The target is an FHA domain-containing protein from the Terrabacteria group, and the sequence shown may be just one domain. Its site combines β-strands with loops bearing hydrophobic and acidic side chains.

Target: MAVRHGAPTGEEVPLLGQRLVVGRFDPETGPVDVDLSASADAAHISRQHGELSREADGRWVVRDLGSTNGVFVKAGADPAFGPRITAPRPLSNGDEVAFGNARFIFKTE

Starting minibinder, 83 residues: SSPYLILEQERFRDRRGRVRYRMVVEEVDGNGRVRKVSDNTYRNLESLLREIVRLRKTNPLVIAGASDELKEELRRAWRRMRQ

Predicted starting complex, target first:
């Protein structure tokens, strides 16, 4: 039942739990579930940047939590990322999600 | 492929009924190989949170694995600690 969210190079990062906040640590807002604080992309990541959550119907959805640099989705069949999302966006196997410049491939087992 | 850490976190009661926190830290290397880095028990959320903060400073990608309930406990504890 685990769903993985992979890195842009095909790496897989496990989605542990039902709701994961993606961002970077900050003393005021505290830890997040997917923490990019020490990554090369950290300058482009908001403290609470985005959220991946599993809906009641079992589908995963990504949300922008008010980030500075946006959340983007590239559908698996598309050649490029779409525009910054403005509403919760359901994810399908093979979609790529970007939090600012940090890119992950969404995969189901 | 970039290495990353997985932090598996659990709240439990010990034999005497006291609340404790376990954190198992695993490193996933660039080839996808997993090794256990540490397996420690903490007496309170403050000590667990201090170690979480330390690990984030030295690793480019850290993934927290905890129940939603424990995640909420950690968020509440952090808010109380930040002052």
């Amino acid at each position: 039942m685990a769903v993985r969210h992979g890195a842009p190079t095909g790496e897989e990062v496990p989605l542990l739990g039902q709701r994961l906040v993606v961002g970077r640590f900050d003393p005021e807002t505290g830890p997040v579930d997917v923490d990019l604080s020490a990554s090369a992309d950290a300058a482009h990541i908001s403290r609470q940047h985005g959220e991946l959550s599993r809906e009641a119907d079992g589908r995963w959805v990504v949300r922008d939590l008010g980030s500075t640099n946006g959340v983007f989705v590239k559908a698996g069949a598309d050649p490029a990322f779409g525009p910054r999302i403005t509403a919760p966006r359901p994810l399908s196997n093979g979609d790529e999600v970007a939090f600012g410049n940090a890119r992950f491939i969404f995969k189901t087992e | 492929s970039s290495p990353y850490l997985i932090l598996e976190q659990e709240r439990f009661r010990d034999r005497r009924g006291r609340v404790r926190y376990r954190m198992v830290v695993e490193e996933v290397d660039g080839n996808g190989r997993v090794r256990k880095v540490s397996d420690n028990t903490y007496r309170n959320l403050e000590s667990l949170l201090r170690e979480i903060v330390r690990l984030r400073k030295t690793n480019p990608l850290v993934i927290a694995g905890a129940s939603d309930e424990l995640k909420e406990e950690l968020r509440r504890a952090w808010r109380r600690m930040r002052q």

The structures here are computed, and every effect on binding is a prediction rather than a measurement.

Initially, the binder's fourth strand pairs with the backbone of target Asp33 and Asp35. Its second helix sets Lys71 and Arg75 against target Asp33, and Trp78 against the target's Phe25–Pro31 loop. Each design is made from, and compared with, the best so far, called the reference.

For valine 62 to asparagine, the model expects binding to fall. In the fourth strand, valine forms a backbone hydrogen bond with target Asp35, whereas the variant cannot be placed reliably. Polar asparagine favors strands less and may undermine that pairing. The change is dropped.

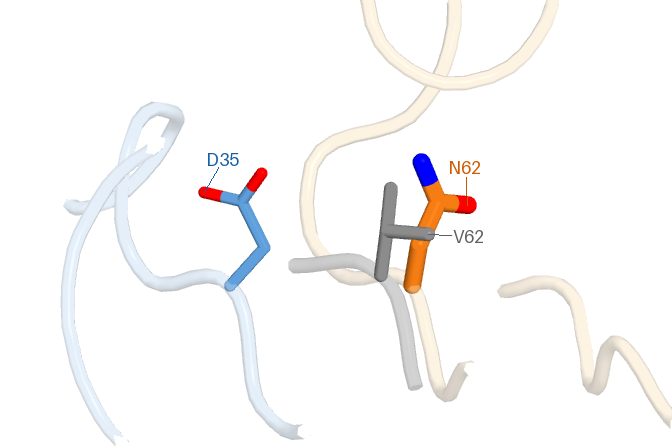
Valine 62 to asparagine beside target Asp35, with the old side chain gray, the new one orange and the target blue. Dashes in these pictures mark polar contacts in a single prediction; the text counts only contacts that most of the models share.

For binding to the target, aspartate 68 to glutamate is predicted to be beneficial. Both versions of this second-helix residue only graze target Gln18 and Arg19, so local contacts offer little explanation. Elsewhere, binder Leu61 and Ile63 gain backbone hydrogen bonds to target Asp35 and Asp33, while losses include binder Arg56's salt bridge to Asp35. This becomes the reference.

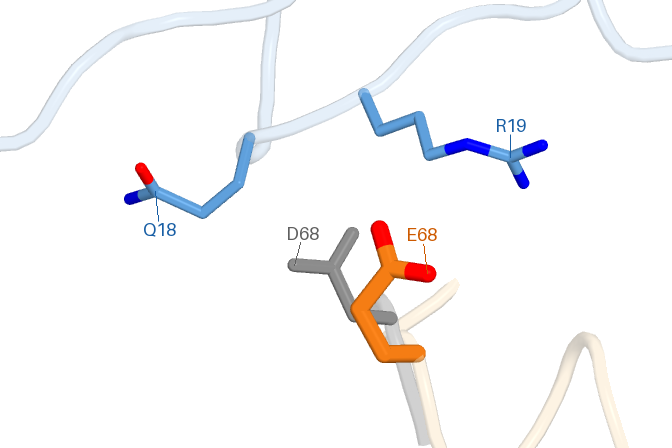
Aspartate 68 to glutamate, with target Gln18 and Arg19.

Judged against the reference, the design changing aspartate 29 to glycine and tryptophan 78 to proline has a far looser predicted hold. Binder Asp29 has no lasting contact, but Trp78 covers target Phe25, Pro27, Gly30 and Pro31 and hydrogen-bonds to Pro27's backbone. Proline removes that ring and may disrupt the helix. The design lacks a dependable pose and is discarded.

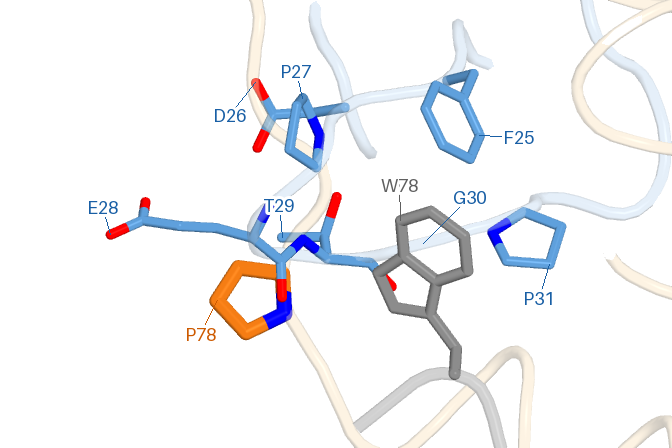
Tryptophan 78 to proline, overlaid on the earlier pose, with target Phe25 through Pro31.

Consider alanine 64 to glycine, which tends to leave modeled binding alone. This loop alanine merely brushes target Pro14 and Leu16, and glycine still brushes Leu16, suggesting the methyl group contributes little. The reference stands.

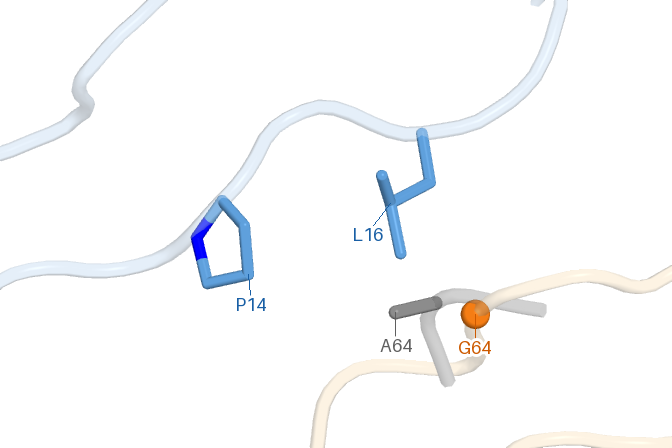
Alanine 64 to glycine, with target Pro14 and Leu16.

For valine 62 to tyrosine with tryptophan 78 to isoleucine, the model expects binding to fall sharply. No convincing complex emerges. Tyrosine may be too bulky where valine rests against target Val34, while isoleucine lacks tryptophan's broad face and side-chain hydrogen-bond donor. Either could be responsible, and neither is kept.

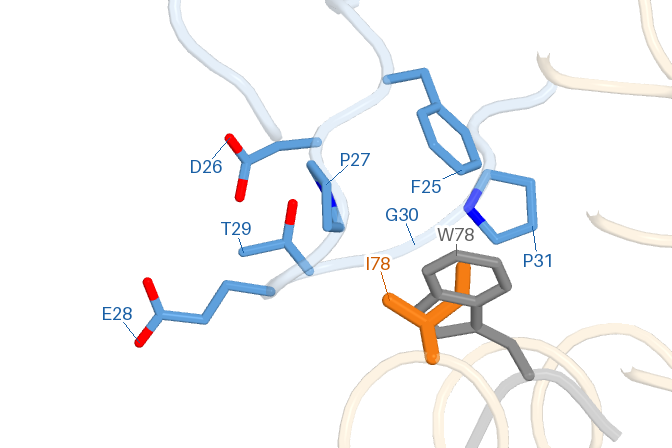
Tryptophan 78 to isoleucine, with target Phe25 through Pro31.

For binding, arginine 56 to methionine with lysine 71 to isoleucine is predicted to be strongly detrimental. First-helix Arg56 lies against target Phe25, while binder Lys71 makes a salt bridge with target Asp33 and a hydrogen bond to target Arg19's backbone. Isoleucine can supply neither bond, possibly explaining the variant's uncertain placement. Both changes are dropped.

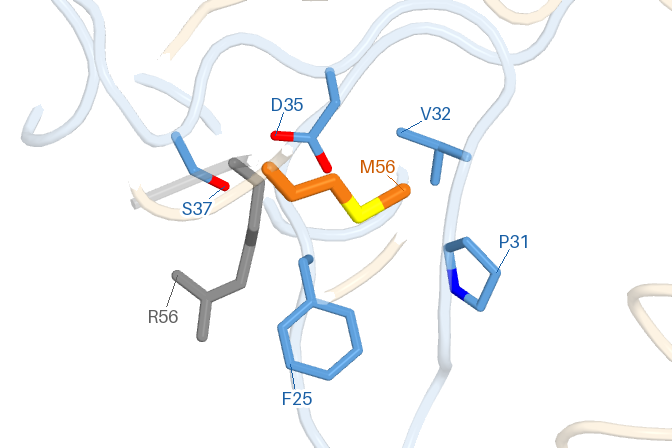
Arginine 56 to methionine, with target Phe25, Val32 and Asp35.

Against the reference, the design changing serine 2 to alanine, glutamate 68 to lysine and lysine 71 to leucine has a much looser computed hold. Binder Ser2 and Glu68 touch the target only lightly, so losing Lys71's bonds is again a plausible cause, although a positive charge near target Arg19 may also hurt. No reliable pose results, and the reference stands.

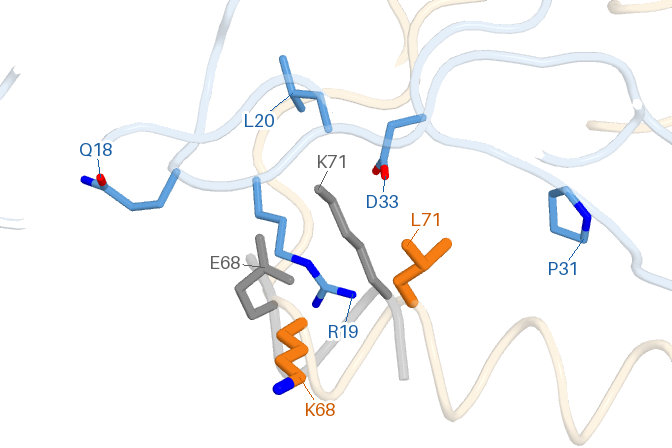
Lysine 71 to leucine and glutamate 68 to lysine, with target Gln18, Arg19 and Asp33.

Consider tyrosine 4 to methionine with asparagine 59 to arginine, a pair that tends to improve modeled binding. Binder loop position 4 trades a hydrogen bond to target Glu12's backbone for packing against target Glu11, which flexible methionine may suit. Position 59 skims target Ala38 either way, and binder Trp78 gains contact with target Thr29. Both changes enter the reference, their separate effects unknown.

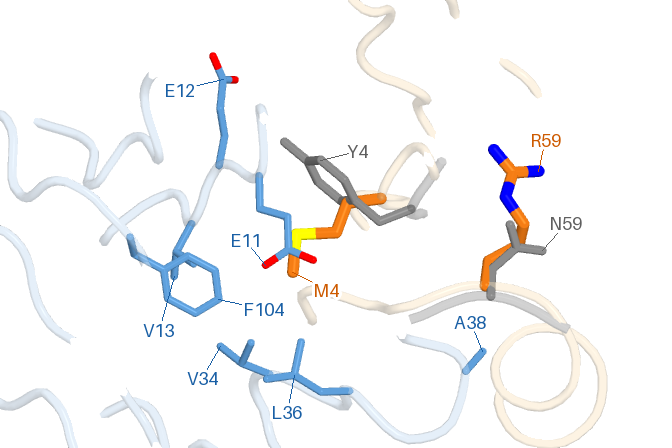
Tyrosine 4 to methionine and asparagine 59 to arginine, with target Glu11, Glu12 and Ala38.

For isoleucine 6 to valine, leucine 61 to phenylalanine and glutamate 68 to aspartate, the model expects binding to hold steady. The shorter first-strand valine loses packing against target Pro14, and binder Asp68 makes no lasting contact. Phenylalanine keeps the backbone bond to target Asp35 and adds packing there. Gains and losses may cancel, and nothing is retained.

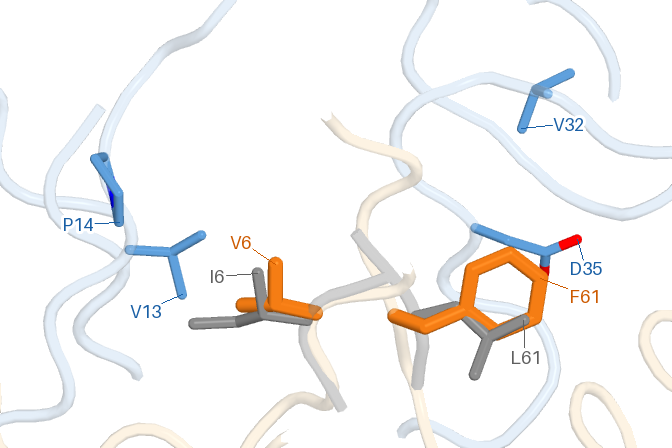
Leucine 61 to phenylalanine and isoleucine 6 to valine, with target Val13, Pro14 and Asp35.

For binding, methionine 4 to isoleucine with glutamate 68 to aspartate is predicted to be detrimental. Binder position 4 shifts from target Glu11 to Ala7, perhaps because branched isoleucine fits differently. Aspartate stays in light contact but undoes an earlier favorable change, so either may contribute. Both are dropped.

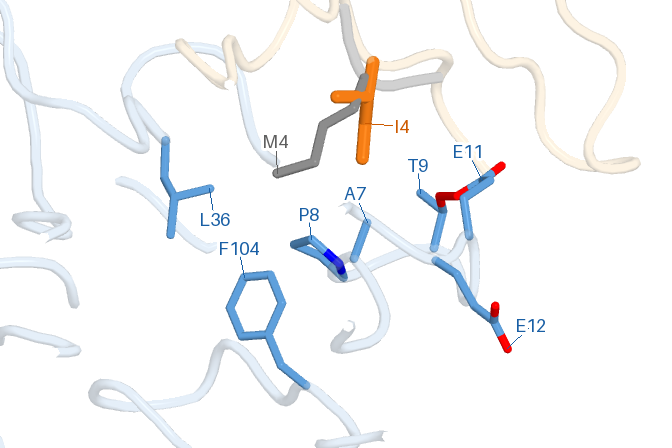
Methionine 4 to isoleucine, with target Ala7 and Glu11.

Judged against the reference, the design changing isoleucine 63 to glutamine, alanine 64 to glycine and glutamate 68 to aspartate has a looser predicted hold. Glutamine preserves the backbone bond and packing with target Asp33, but glycine has less contact with target Leu16, and binder Trp78 leaves target Thr29. Glutamine's weaker strand preference or the shortened side chain at 68 might matter. The reference stands.

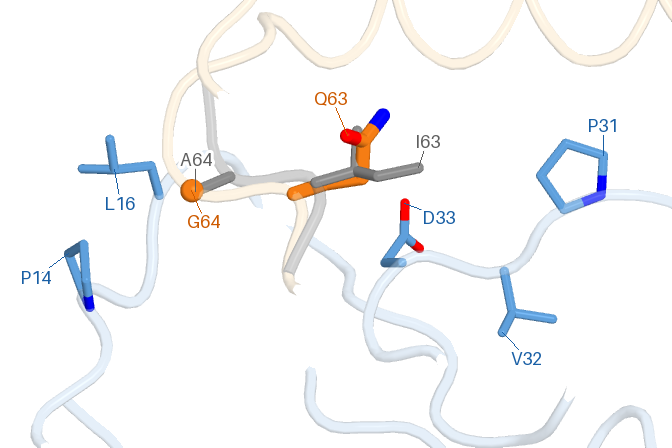
Isoleucine 63 to glutamine and alanine 64 to glycine, with target Leu16 and Asp33.

Consider proline 60 to lysine, which tends to worsen modeled binding. Lysine retains contact with target Ala38 and Ser39, adding packing against Leu36 and a salt bridge to Glu11, though binder Trp78 loses target Thr29. These contacts do not readily explain the decline, and proline's rigidity may help shape the binder loop. Proline stays.

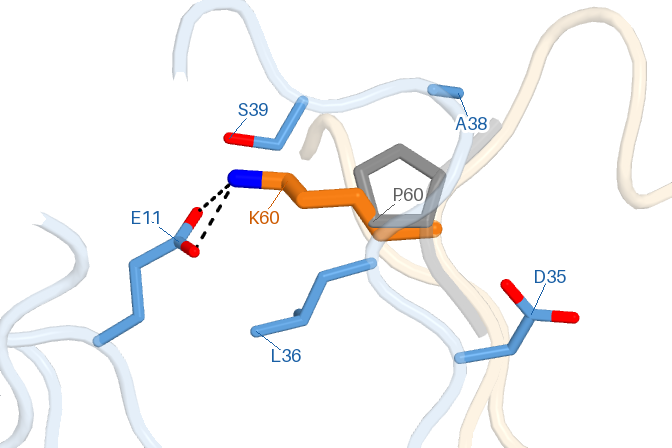
Proline 60 to lysine, with target Glu11, Leu36, Ala38 and Ser39.

For arginine 56 to serine, leucine 61 to phenylalanine and glutamate 72 to alanine, the model expects binding to rise. Serine only grazes target Phe25, phenylalanine adds packing against target Asp35, and position 72 has no steady contact either way. Binder Met4 gains a backbone bond to target Glu11, and binder Pro60 reaches target Leu36. A closer fit around the fourth strand is plausible, but no single change can be credited. All three enter the reference.

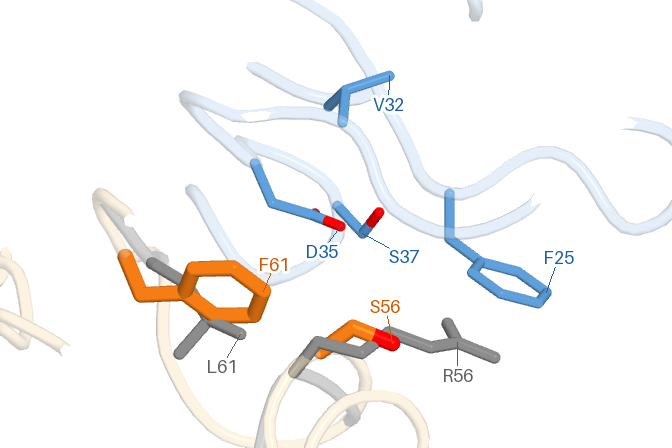
Leucine 61 to phenylalanine and arginine 56 to serine, with target Phe25 and Asp35.

For binding, isoleucine 63 to valine with alanine 64 to glycine is predicted to be beneficial. Valine keeps the backbone bond to target Asp33 and adds packing there, while glycine, like alanine, skims target Pro14 and Leu16. Binder Trp78 gains target Pro31 and loses Thr29, and binder Ile52 loses that same proline. A smaller strand-forming residue may sit more snugly, though valine is untested alone. Both changes carry forward.

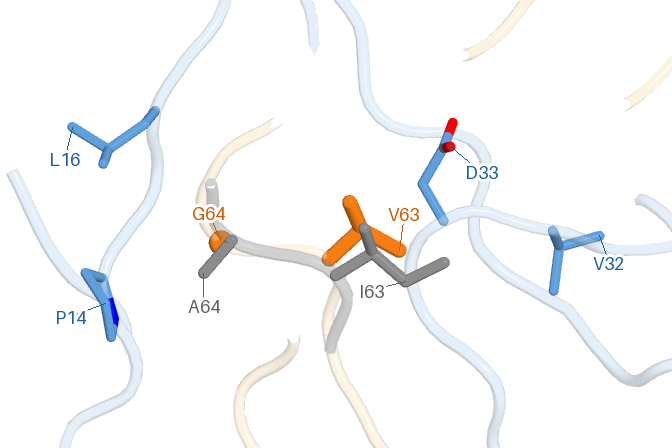
Isoleucine 63 to valine and alanine 64 to glycine, with target Pro14, Leu16 and Asp33.

Against the reference, the threonine 58 to aspartate design's computed hold is neither firmer nor looser. Either first-helix residue just brushes target Ala38, so the added charge apparently finds no partner. Threonine stays.

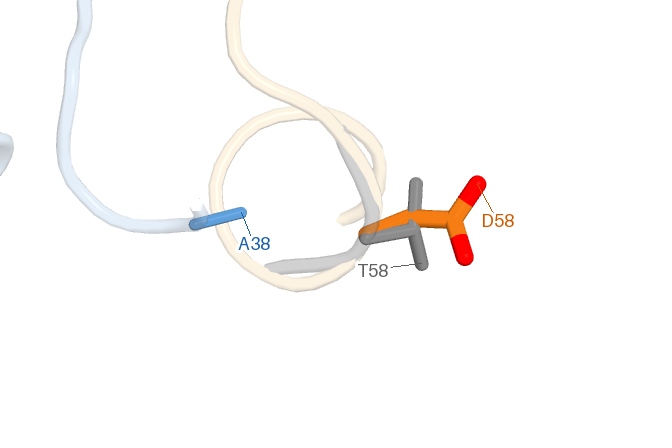
Threonine 58 to aspartate, with target Ala38.

Consider aspartate 29 to glycine, which by itself tends to leave modeled binding alone. This second-strand position loses a faint contact with target Glu11, and binder Lys71 loses packing against target Asp33. The neutral result suggests that proline 78 drove the earlier paired decline, although the background differs. The change is not kept.

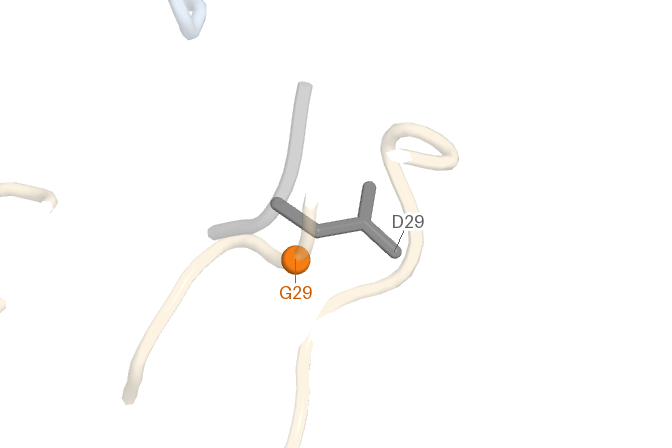
Aspartate 29 to glycine, with no target residue close enough to draw.

The best design is therefore the one that introduces Val63 with Gly64, also carrying Met4, Ser56, Arg59, Phe61, Glu68 and Ala72. Its interface is confidently modeled, and its predicted binding is far better than the start's.

Final sequence: SSPMLILEQERFRDRRGRVRYRMVVEEVDGNGRVRKVSDNTYRNLESLLREIVRLSKTRPFVVGGASEELKAELRRAWRRMRQ

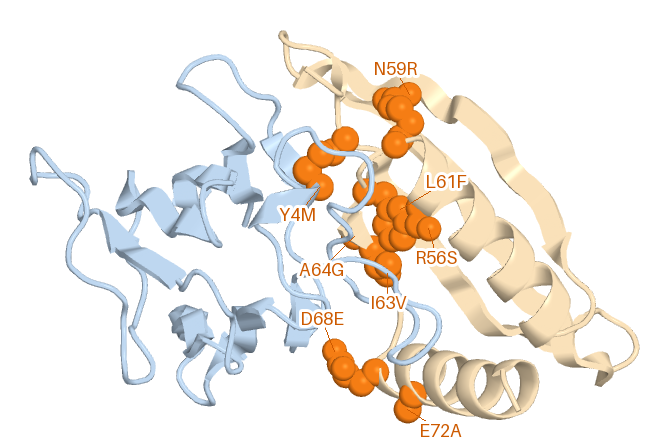
The final complex, with the target pale blue, the binder pale orange and side chains differing from the start as orange spheres.

The predictions favor a binder strand paired with the backbone of target Asp33 and Asp35, with compact, β-branched valines at 62 and 63, room for phenylalanine at 61, and proline just before it. From the second helix, they favor tryptophan at 78 over the target's Phe25–Pro31 loop, positive side chains at 71 and the unvaried 75 beside target Asp33, and glutamate at 68, which ultimately hydrogen-bonds to target Gln18's backbone. Methionine at 4 appears to suit packing against target Glu11. They disfavor asparagine at 62, lysine at 60 despite its added salt bridge, and, most strongly, combinations that remove binder Lys71 or Trp78.